# Side-chain edits to a nanobody against a DUF1273 protein

An arginine projecting from a helix, beside a patch of leucine and isoleucine side chains, marked the site studied on the DUF1273 domain-containing protein of a Clostridiales bacterium. All structures were modelled, so every effect on binding reported here is a prediction rather than a measurement.

Target sequence: MNLCNITPPEQTCCFTGHRRIQPSQVEELNKRLSSIIDTLYKEGVRHFRCGGALGFDSLAALAVIRSKREHSDIRLILILPCIDQTHGWSRADERIYERIRESADEVVYTATEYSRQNMLLRDRALVDGCGICVAYMNSASGGTGYTVRYAVRSGLRVLNLGKSAIPIFTTA

Starting nanobody (VHH): EVKLVESGGGLVQPGGSLRLSCAASGSGSFMILMGWYRQTPGKQRDLVADIILGDFIYYGDSVKGRFTISRDNTKNTVYLQMNSLKPEDTAVYYCYGYQRMSPDYWGQGTQVTVSS

The two are predicted to dock like this:
Amino acid sequence: MNLCNITPPEQTCCFTGHRRIQPSQVEELNKRLSSIIDTLYKEGVRHFRCGGALGFDSLAALAVIRSKREHSDIRLILILPCIDQTHGWSRADERIYERIRESADEVVYTATEYSRQNMLLRDRALVDGCGICVAYMNSASGGTGYTVRYAVRSGLRVLNLGKSAIPIFTTA
Amino acid sequence: EVKLVESGGGLVQPGGSLRLSCAASGSGSFMILMGWYRQTPGKQRDLVADIILGDFIYYGDSVKGRFTISRDNTKNTVYLQMNSLKPEDTAVYYCYGYQRMSPDYWGQGTQVTVSS
Repeated sequence: MNLCNITPPEQTCCFTGHRRIQPSQVEELNKRLSSIIDTLYKEGVRHFRCGGALGFDSLAALAVIRSKREHSDIRLILILPCIDQTHGWSRADERIYERIRESADEVVYTATEYSRQNMLLRDRALVDGCGICVAYMNSASGGTGYTVRYAVRSGLRVLNLGKSAIPIFTTA
Repeated sequence: EVKLVESGGGLVQPGGSLRLSCAASGSGSFMILMGWYRQTPGKQRDLVADIILGDFIYYGDSVKGRFTISRDNTKNTVYLQMNSLKPEDTAVYYCYGYQRMSPDYWGQGTQVTVSS
């Protein structure tokens, strides 16, 4: 699926990261997200894509929404794997998601139902058409690792807020 | 290891005010979401107000315009300023906290009674 065809890649940033974030790291990560979004905005980035998952995705979306309050030309785009993504989530997580969903400028579903294959399709749709990827990656394995490797192979500028010692990051 | 400690309840006349506070203590006690629920006998706990990261606020319809939630992240403390209190606001008020990846945290509750 070819999303945001009219938006230059250099103006579009995606986020990817782990679903689990240690509580002790949340406050600092939230501050770093706000700072990196401000920097990217000053560089001309206007479109921000988030996957809608728990963990990093939620923090990134909230940080974009915070920046929208100061910059009305910021757009938040949710790239979701299926219509029923929040099935089985806690009430607290559903409430956080609802706040994010209410503030999104566009919501894109890449499939109708959850499956491992549909999650990979969402991950590619998240990256395709972007020039920048902000990641929270502490391990090269798993879904975050997959998405970051795809972003690197696709020529995106990747900025990792996770462990700096992970040797995925090479300039293309 | 993480505990929520409430204070500020009591007896007040209709039209009066109370301020509740709730401090989260313990290492790694930062909460992504904090808030207040209330419960009357025989009913479920109802969401009164909550706040995400200190800047995304929700109020239940029955308290909107009368109650104000705020948060001090440096003290890891949430406050509920309750103005224009009505007898219908009489309840046990519970502090609630959520960190993700862990169970919900609840305070022990503080009684608020609004009567003449």

Residues were numbered sequentially along each chain, without an antibody numbering scheme, and that target arginine was Arg99. Each mutant was made from the parent, the best nanobody at that point, and compared with it.

Mutant 1. D50E and Y58F, both in CDR2, left computed binding about the same. Like the aspartate before it, binder Glu50 formed salt bridges with target Arg95 and Arg99, suggesting that either acid could serve. Binder residue 58 stayed against target Arg99 but lost Arg95, which gained a hydrogen bond from binder Tyr37. The parent was kept.

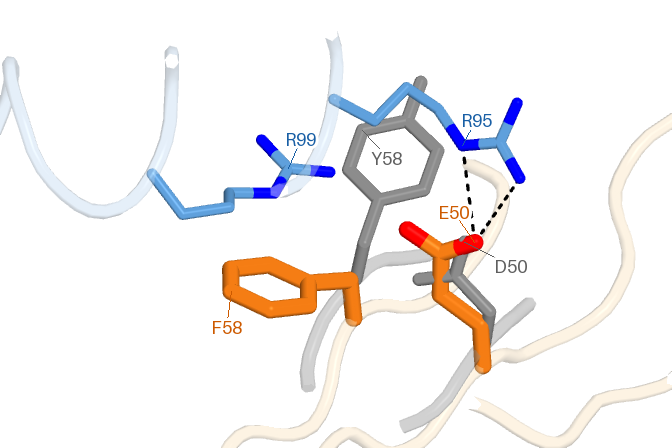
D50E and Y58F beside target Arg95 and Arg99, with old side chains in gray, new ones in orange and target residues in blue. Here and below, any dashes link polar atoms that lie close in one sampled model; the description keeps to bonds found in a majority of the models.

Mutant 2. With L33Y in CDR1 and I52W in CDR2, the design ranked far worse. Both original side chains had rested on target Ile96, and binder Ile52 also met target Arg99. The mutant could not be placed reliably and was dropped. The large rings may have crowded a surface suited to aliphatic side chains.

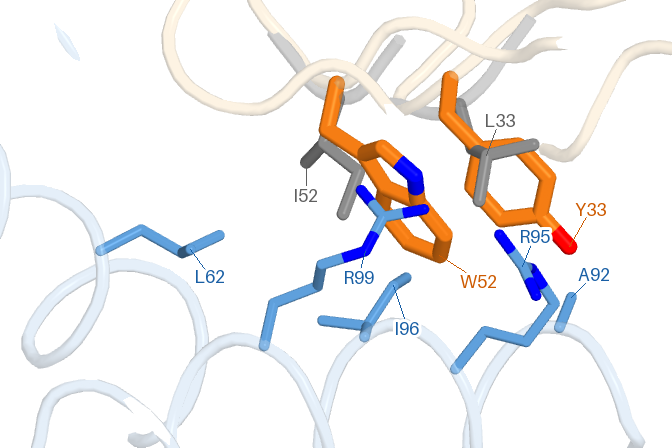
I52W and L33Y laid onto the parent's pose, near target Leu62, Ile96 and Arg99.

Mutant 3. Y58N in CDR2 and Y98M in CDR3 were predicted to impair binding severely. Binder Tyr58 had lain against target Arg95 and Arg99, while binder Tyr98 had covered target Ala92 and Asp93 and hydrogen-bonded to Ser90 and Asp93. No dependable complex emerged, and the loss of either ring could have been responsible. The parent stood.

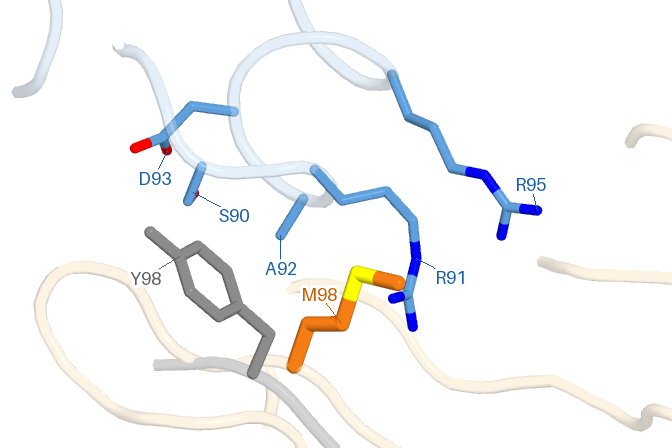
Y98M near target Ser90, Ala92 and Asp93.

Mutant 4. M31L in CDR1 and F56I in CDR2 raised computed binding, and both were carried forward. Binder residue 31 made no steady contact before or after. Binder Phe56 had spread over target Leu62, Ile65, Arg66 and Arg69, whereas isoleucine met only Ile65 and Arg99. However, binder Phe30, Ile52 and Tyr98 gained contacts with target Asn30, Leu62 and Ile96, respectively, so the smaller side chain may have let neighbouring residues settle closer.

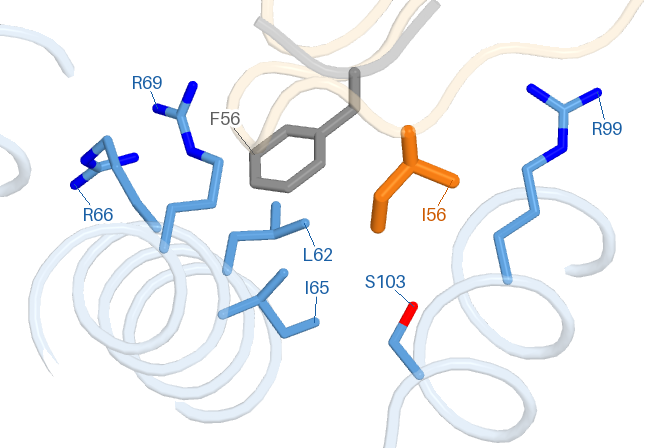
F56I among target Leu62, Ile65, Arg66, Arg69 and Arg99.

Mutant 5. G28K in CDR1 and Y98N in CDR3 were expected to hurt binding greatly and were discarded. Binder Gly28 had only grazed target Pro23 and Ser24, whereas binder Tyr98 had engaged target Ser90, Ala92, Asp93 and Ile96. Losing that ring seemed the likelier cause, although the mutant gave no reliable structure to inspect.

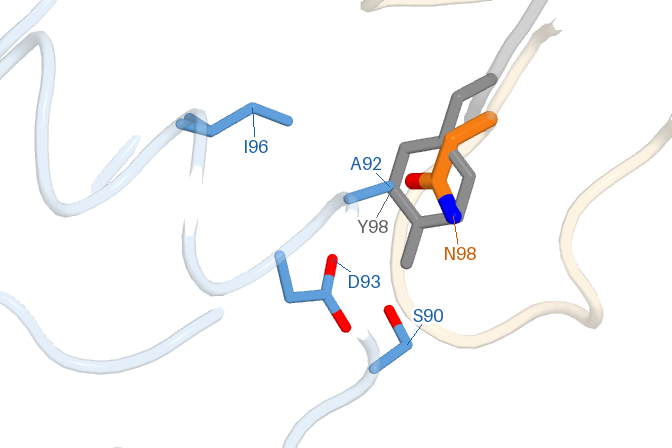
Y98N with target Ser90, Ala92, Asp93 and Ile96.

Mutant 6. The CDR2 pair I56Y and Y58E ranked far worse than the parent, which remained. Binder Tyr56 kept the contact with target Arg99 but lost Ile65. Binder Glu58 formed salt bridges with target Arg95 and Arg99, yet binder Asp50 lost its own bridge to Arg99. The two acids may have competed for one arginine.

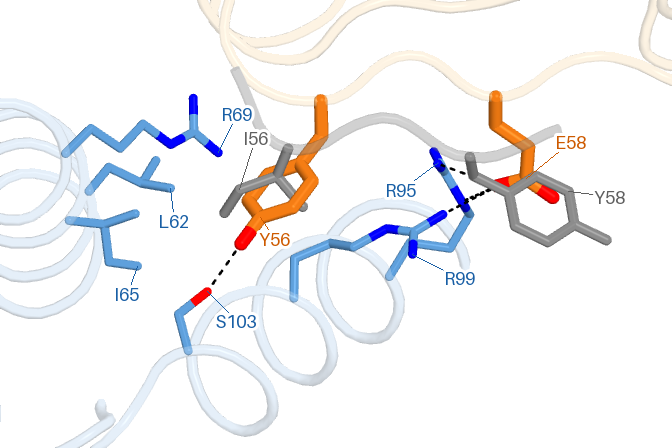
I56Y and Y58E near target Ile65, Arg95 and Arg99.

Mutant 7. After L33F in CDR1 and I52K in CDR2, computed binding went down sharply, and neither edit was kept. Binder Leu33 had touched target Ile96, and binder Ile52 had sat among target Leu62, Ile96 and Arg99. The mutant's placement was uncertain, but lysine would plausibly bring positive charge onto a nonpolar patch beside an arginine, and phenylalanine may have been too bulky.

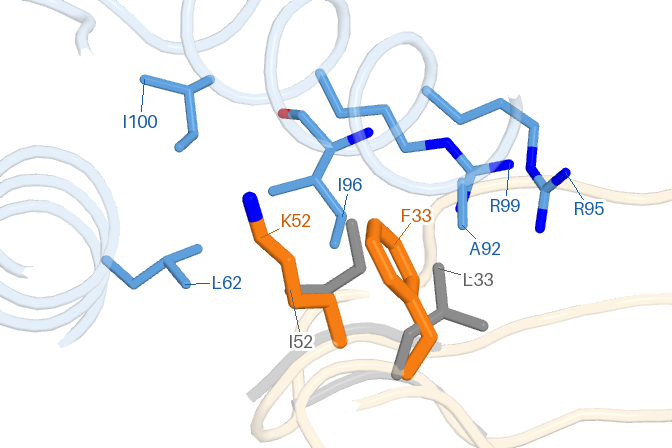
I52K and L33F superimposed on the parent's pose, with target Leu62, Ile96 and Arg99.

Mutant 8. I52G and L53V, adjacent in CDR2, were predicted to weaken binding greatly. Glycine gave up the isoleucine's contacts with target Leu62, Ile96 and Arg99. Binder Val53 reached target Leu62, where leucine had only brushed Asn30 and Arg66, but this and other gains apparently could not replace the missing side chain. The parent was retained.

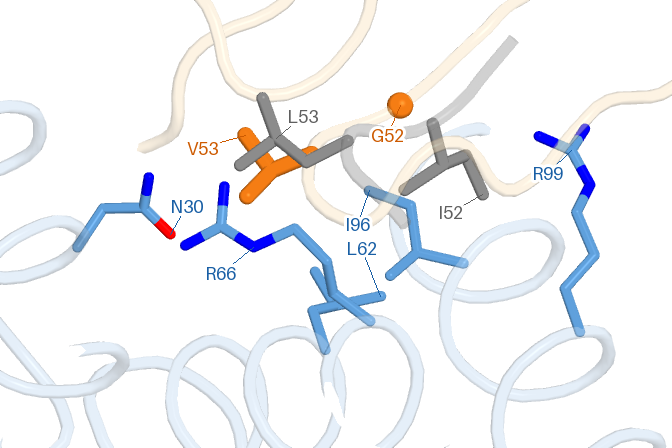
L53V and I52G near target Asn30, Leu62, Ile96 and Arg99.

Mutant 9. S27G in CDR1 and R100F in CDR3 ranked far better and gave the new parent. Binder residue 27 had no steady contact in either form. Binder Arg100 had touched target Leu54 and formed a salt bridge with Asp93; phenylalanine instead lay against Gly55, Ser58 and Ile96. Binder Ile56 also gained target Leu62 and Ile100. Covering this uncharged surface with a nonpolar side chain probably outweighed the lost ion pair.

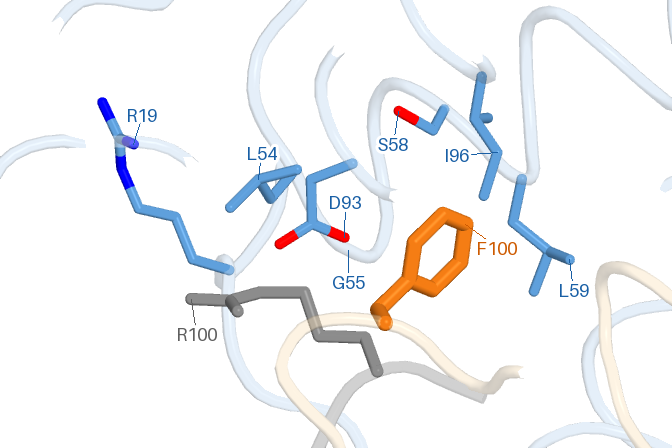
R100F among target Leu54, Gly55, Ser58, Asp93 and Ile96.

Mutant 10. G28V in CDR1 and D55E in CDR2 made little difference to computed binding and were not adopted. Valine met target Pro23 and Ser24, where glycine had only skimmed Pro23. Binder Glu55 preserved the salt bridges with target Arg66 and Arg69 but lost a backbone hydrogen bond to Arg69. Charge appeared to matter more than length.

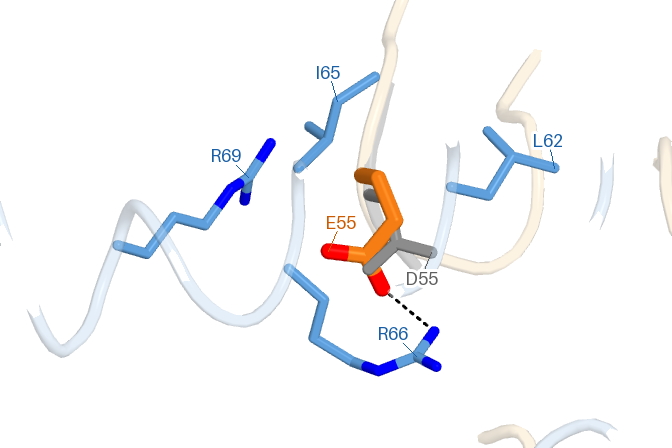
D55E beside target Arg66 and Arg69.

Mutant 11. I32V in CDR1 with M101G in CDR3 ranked worse, so the parent stayed. Binder residue 32 made only glancing contacts either way. Binder Met101 had touched target Leu54 and made a backbone hydrogen bond to Asp93. Glycine did neither, which made it the more likely cause.

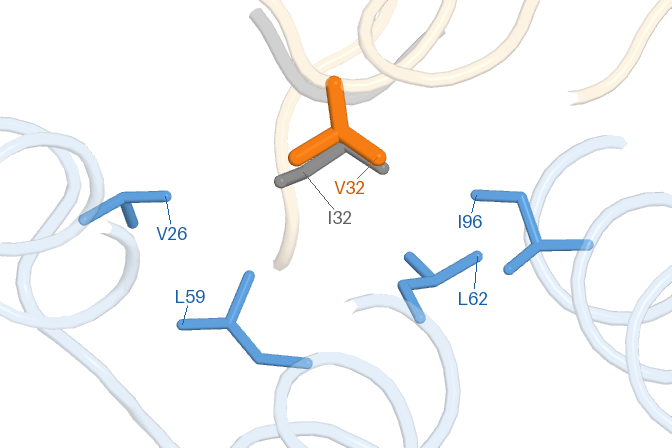
I32V near target Val26, Leu59, Leu62 and Ile96.

Mutant 12. G27S, a reversion in CDR1, and Y98H in CDR3 were predicted to improve binding, and both entered the parent. Binder residue 27 still had no steady contact. Histidine kept the tyrosine's contacts with target Ala92 and Asp93, including the hydrogen bond to Asp93, but lost Ser90 and Ile96. Binder Tyr96 gained a hydrogen bond to target Arg95, and binder Met101 reached target Arg19. A smaller polar ring may have let the loop seat better.

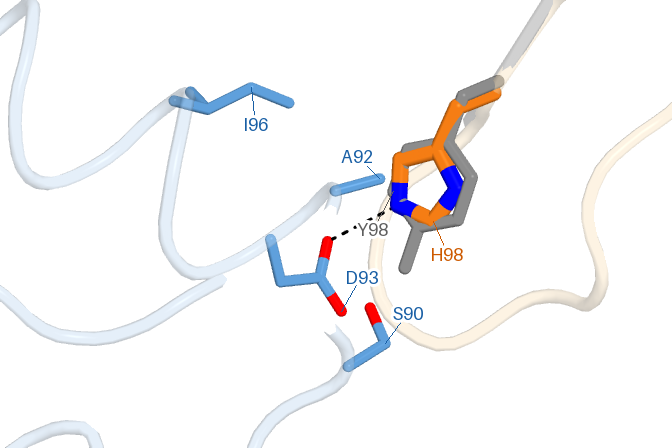
Y98H with target Ser90, Ala92, Asp93 and Ile96.

Mutant 13. With F30I in CDR1 and D50N in CDR2, computed binding fell steeply, and the mutant was dropped. Binder residue 30 kept target Glu27 but lost Val26. Neutral binder Asn50 lost the salt bridges to target Arg95 and Arg99 and merely grazed Arg95. Binder Asp55 also lost target Arg66. Either edit could have contributed.

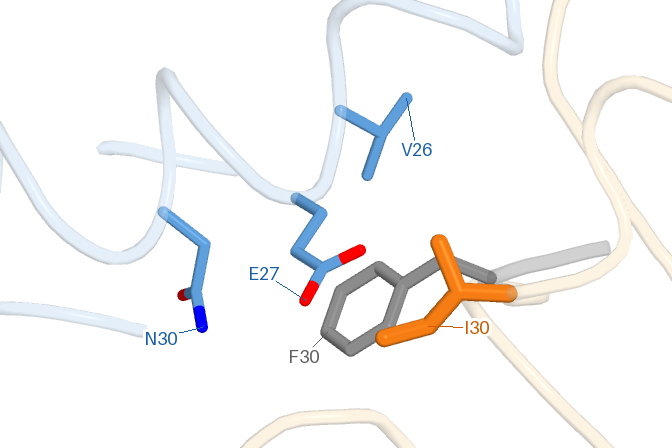
F30I beside target Val26, Glu27 and Asn30.

Mutant 14. The CDR3 edits F100M and M101Q ranked about level with the parent, which was kept. Binder Met100 retained target Gly55 and Ser58 and traded Ile96 for Leu54 and Leu59, suggesting that a ring was not essential. Binder Gln101 preserved the methionine's contacts with target Arg20, Leu54 and Asp93 and hydrogen-bonded to the backbone of Arg19.

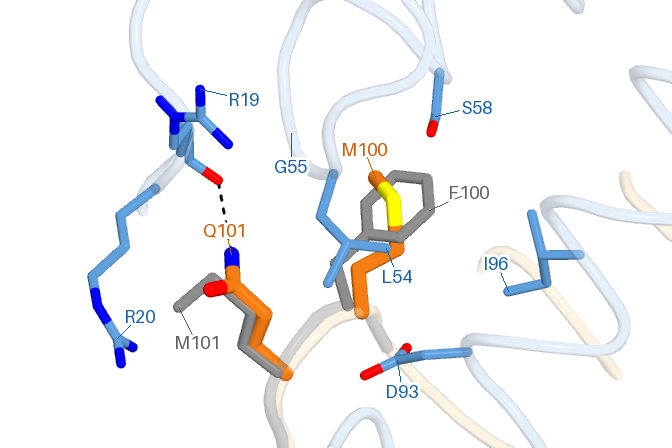
F100M and M101Q near target Arg19, Arg20, Leu54, Gly55 and Ser58.

Mutant 15. D50G and I56T in CDR2 were expected to hurt binding severely and were not retained. Threonine still touched target Arg99, as isoleucine had, but glycine lost the salt bridges to Arg95 and Arg99. As in mutant 13, removing the acid was a plausible cause, though it was never tested alone.

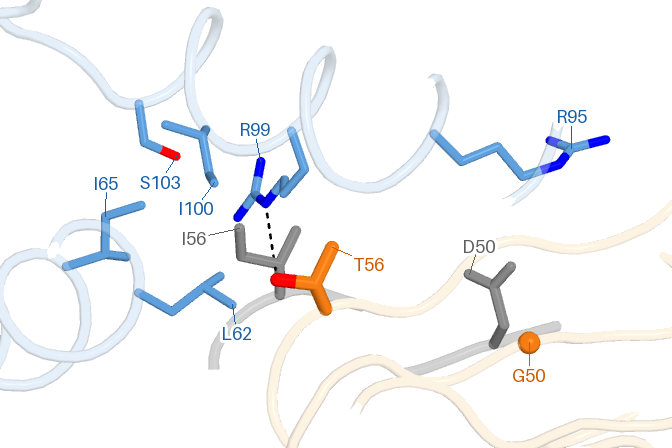
I56T and D50G near target Ile65, Arg95 and Arg99.

The best design was mutant 12, which ranked far better than the start and had a confidently predicted interface. It carried M31L, F56I, Y98H and R100F.

Final nanobody: EVKLVESGGGLVQPGGSLRLSCAASGSGSFLILMGWYRQTPGKQRDLVADIILGDIIYYGDSVKGRFTISRDNTKNTVYLQMNSLKPEDTAVYYCYGHQFMSPDYWGQGTQVTVSS

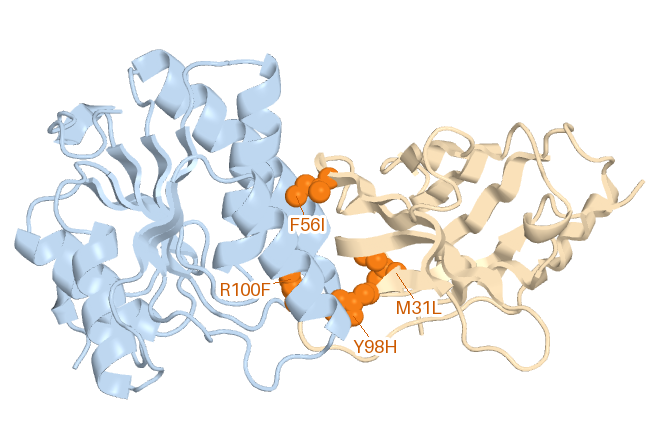
The final complex, with the target in pale blue, the binder in pale orange and side chains that differ from the start as orange spheres.

Because edits came in pairs, the preferences of single positions remained inferences. In CDR2, the predictions favored an acid at binder position 50, facing target Arg95 and Arg99, and another at binder position 55, facing target Arg66 and Arg69. They favored aliphatic side chains at binder positions 33, 52 and 56 over the surface formed by target Leu62, Ile96 and Arg99, with aromatic rings retained at binder positions 30 and 58.

In CDR3, they favored a hydrogen-bonding ring at position 98, preferably histidine, against target Asp93, and a large nonpolar residue at binder position 100 over target Gly55 and Ser58. Binder position 101 suited a side chain long enough to reach target Leu54. The changes to avoid, by these predictions, were losing the binder's charge at 50, adding an acid at 58, placing rings at 33, putting bulk, charge or glycine at 52, removing the ring at 98, and stripping the side chain from 101.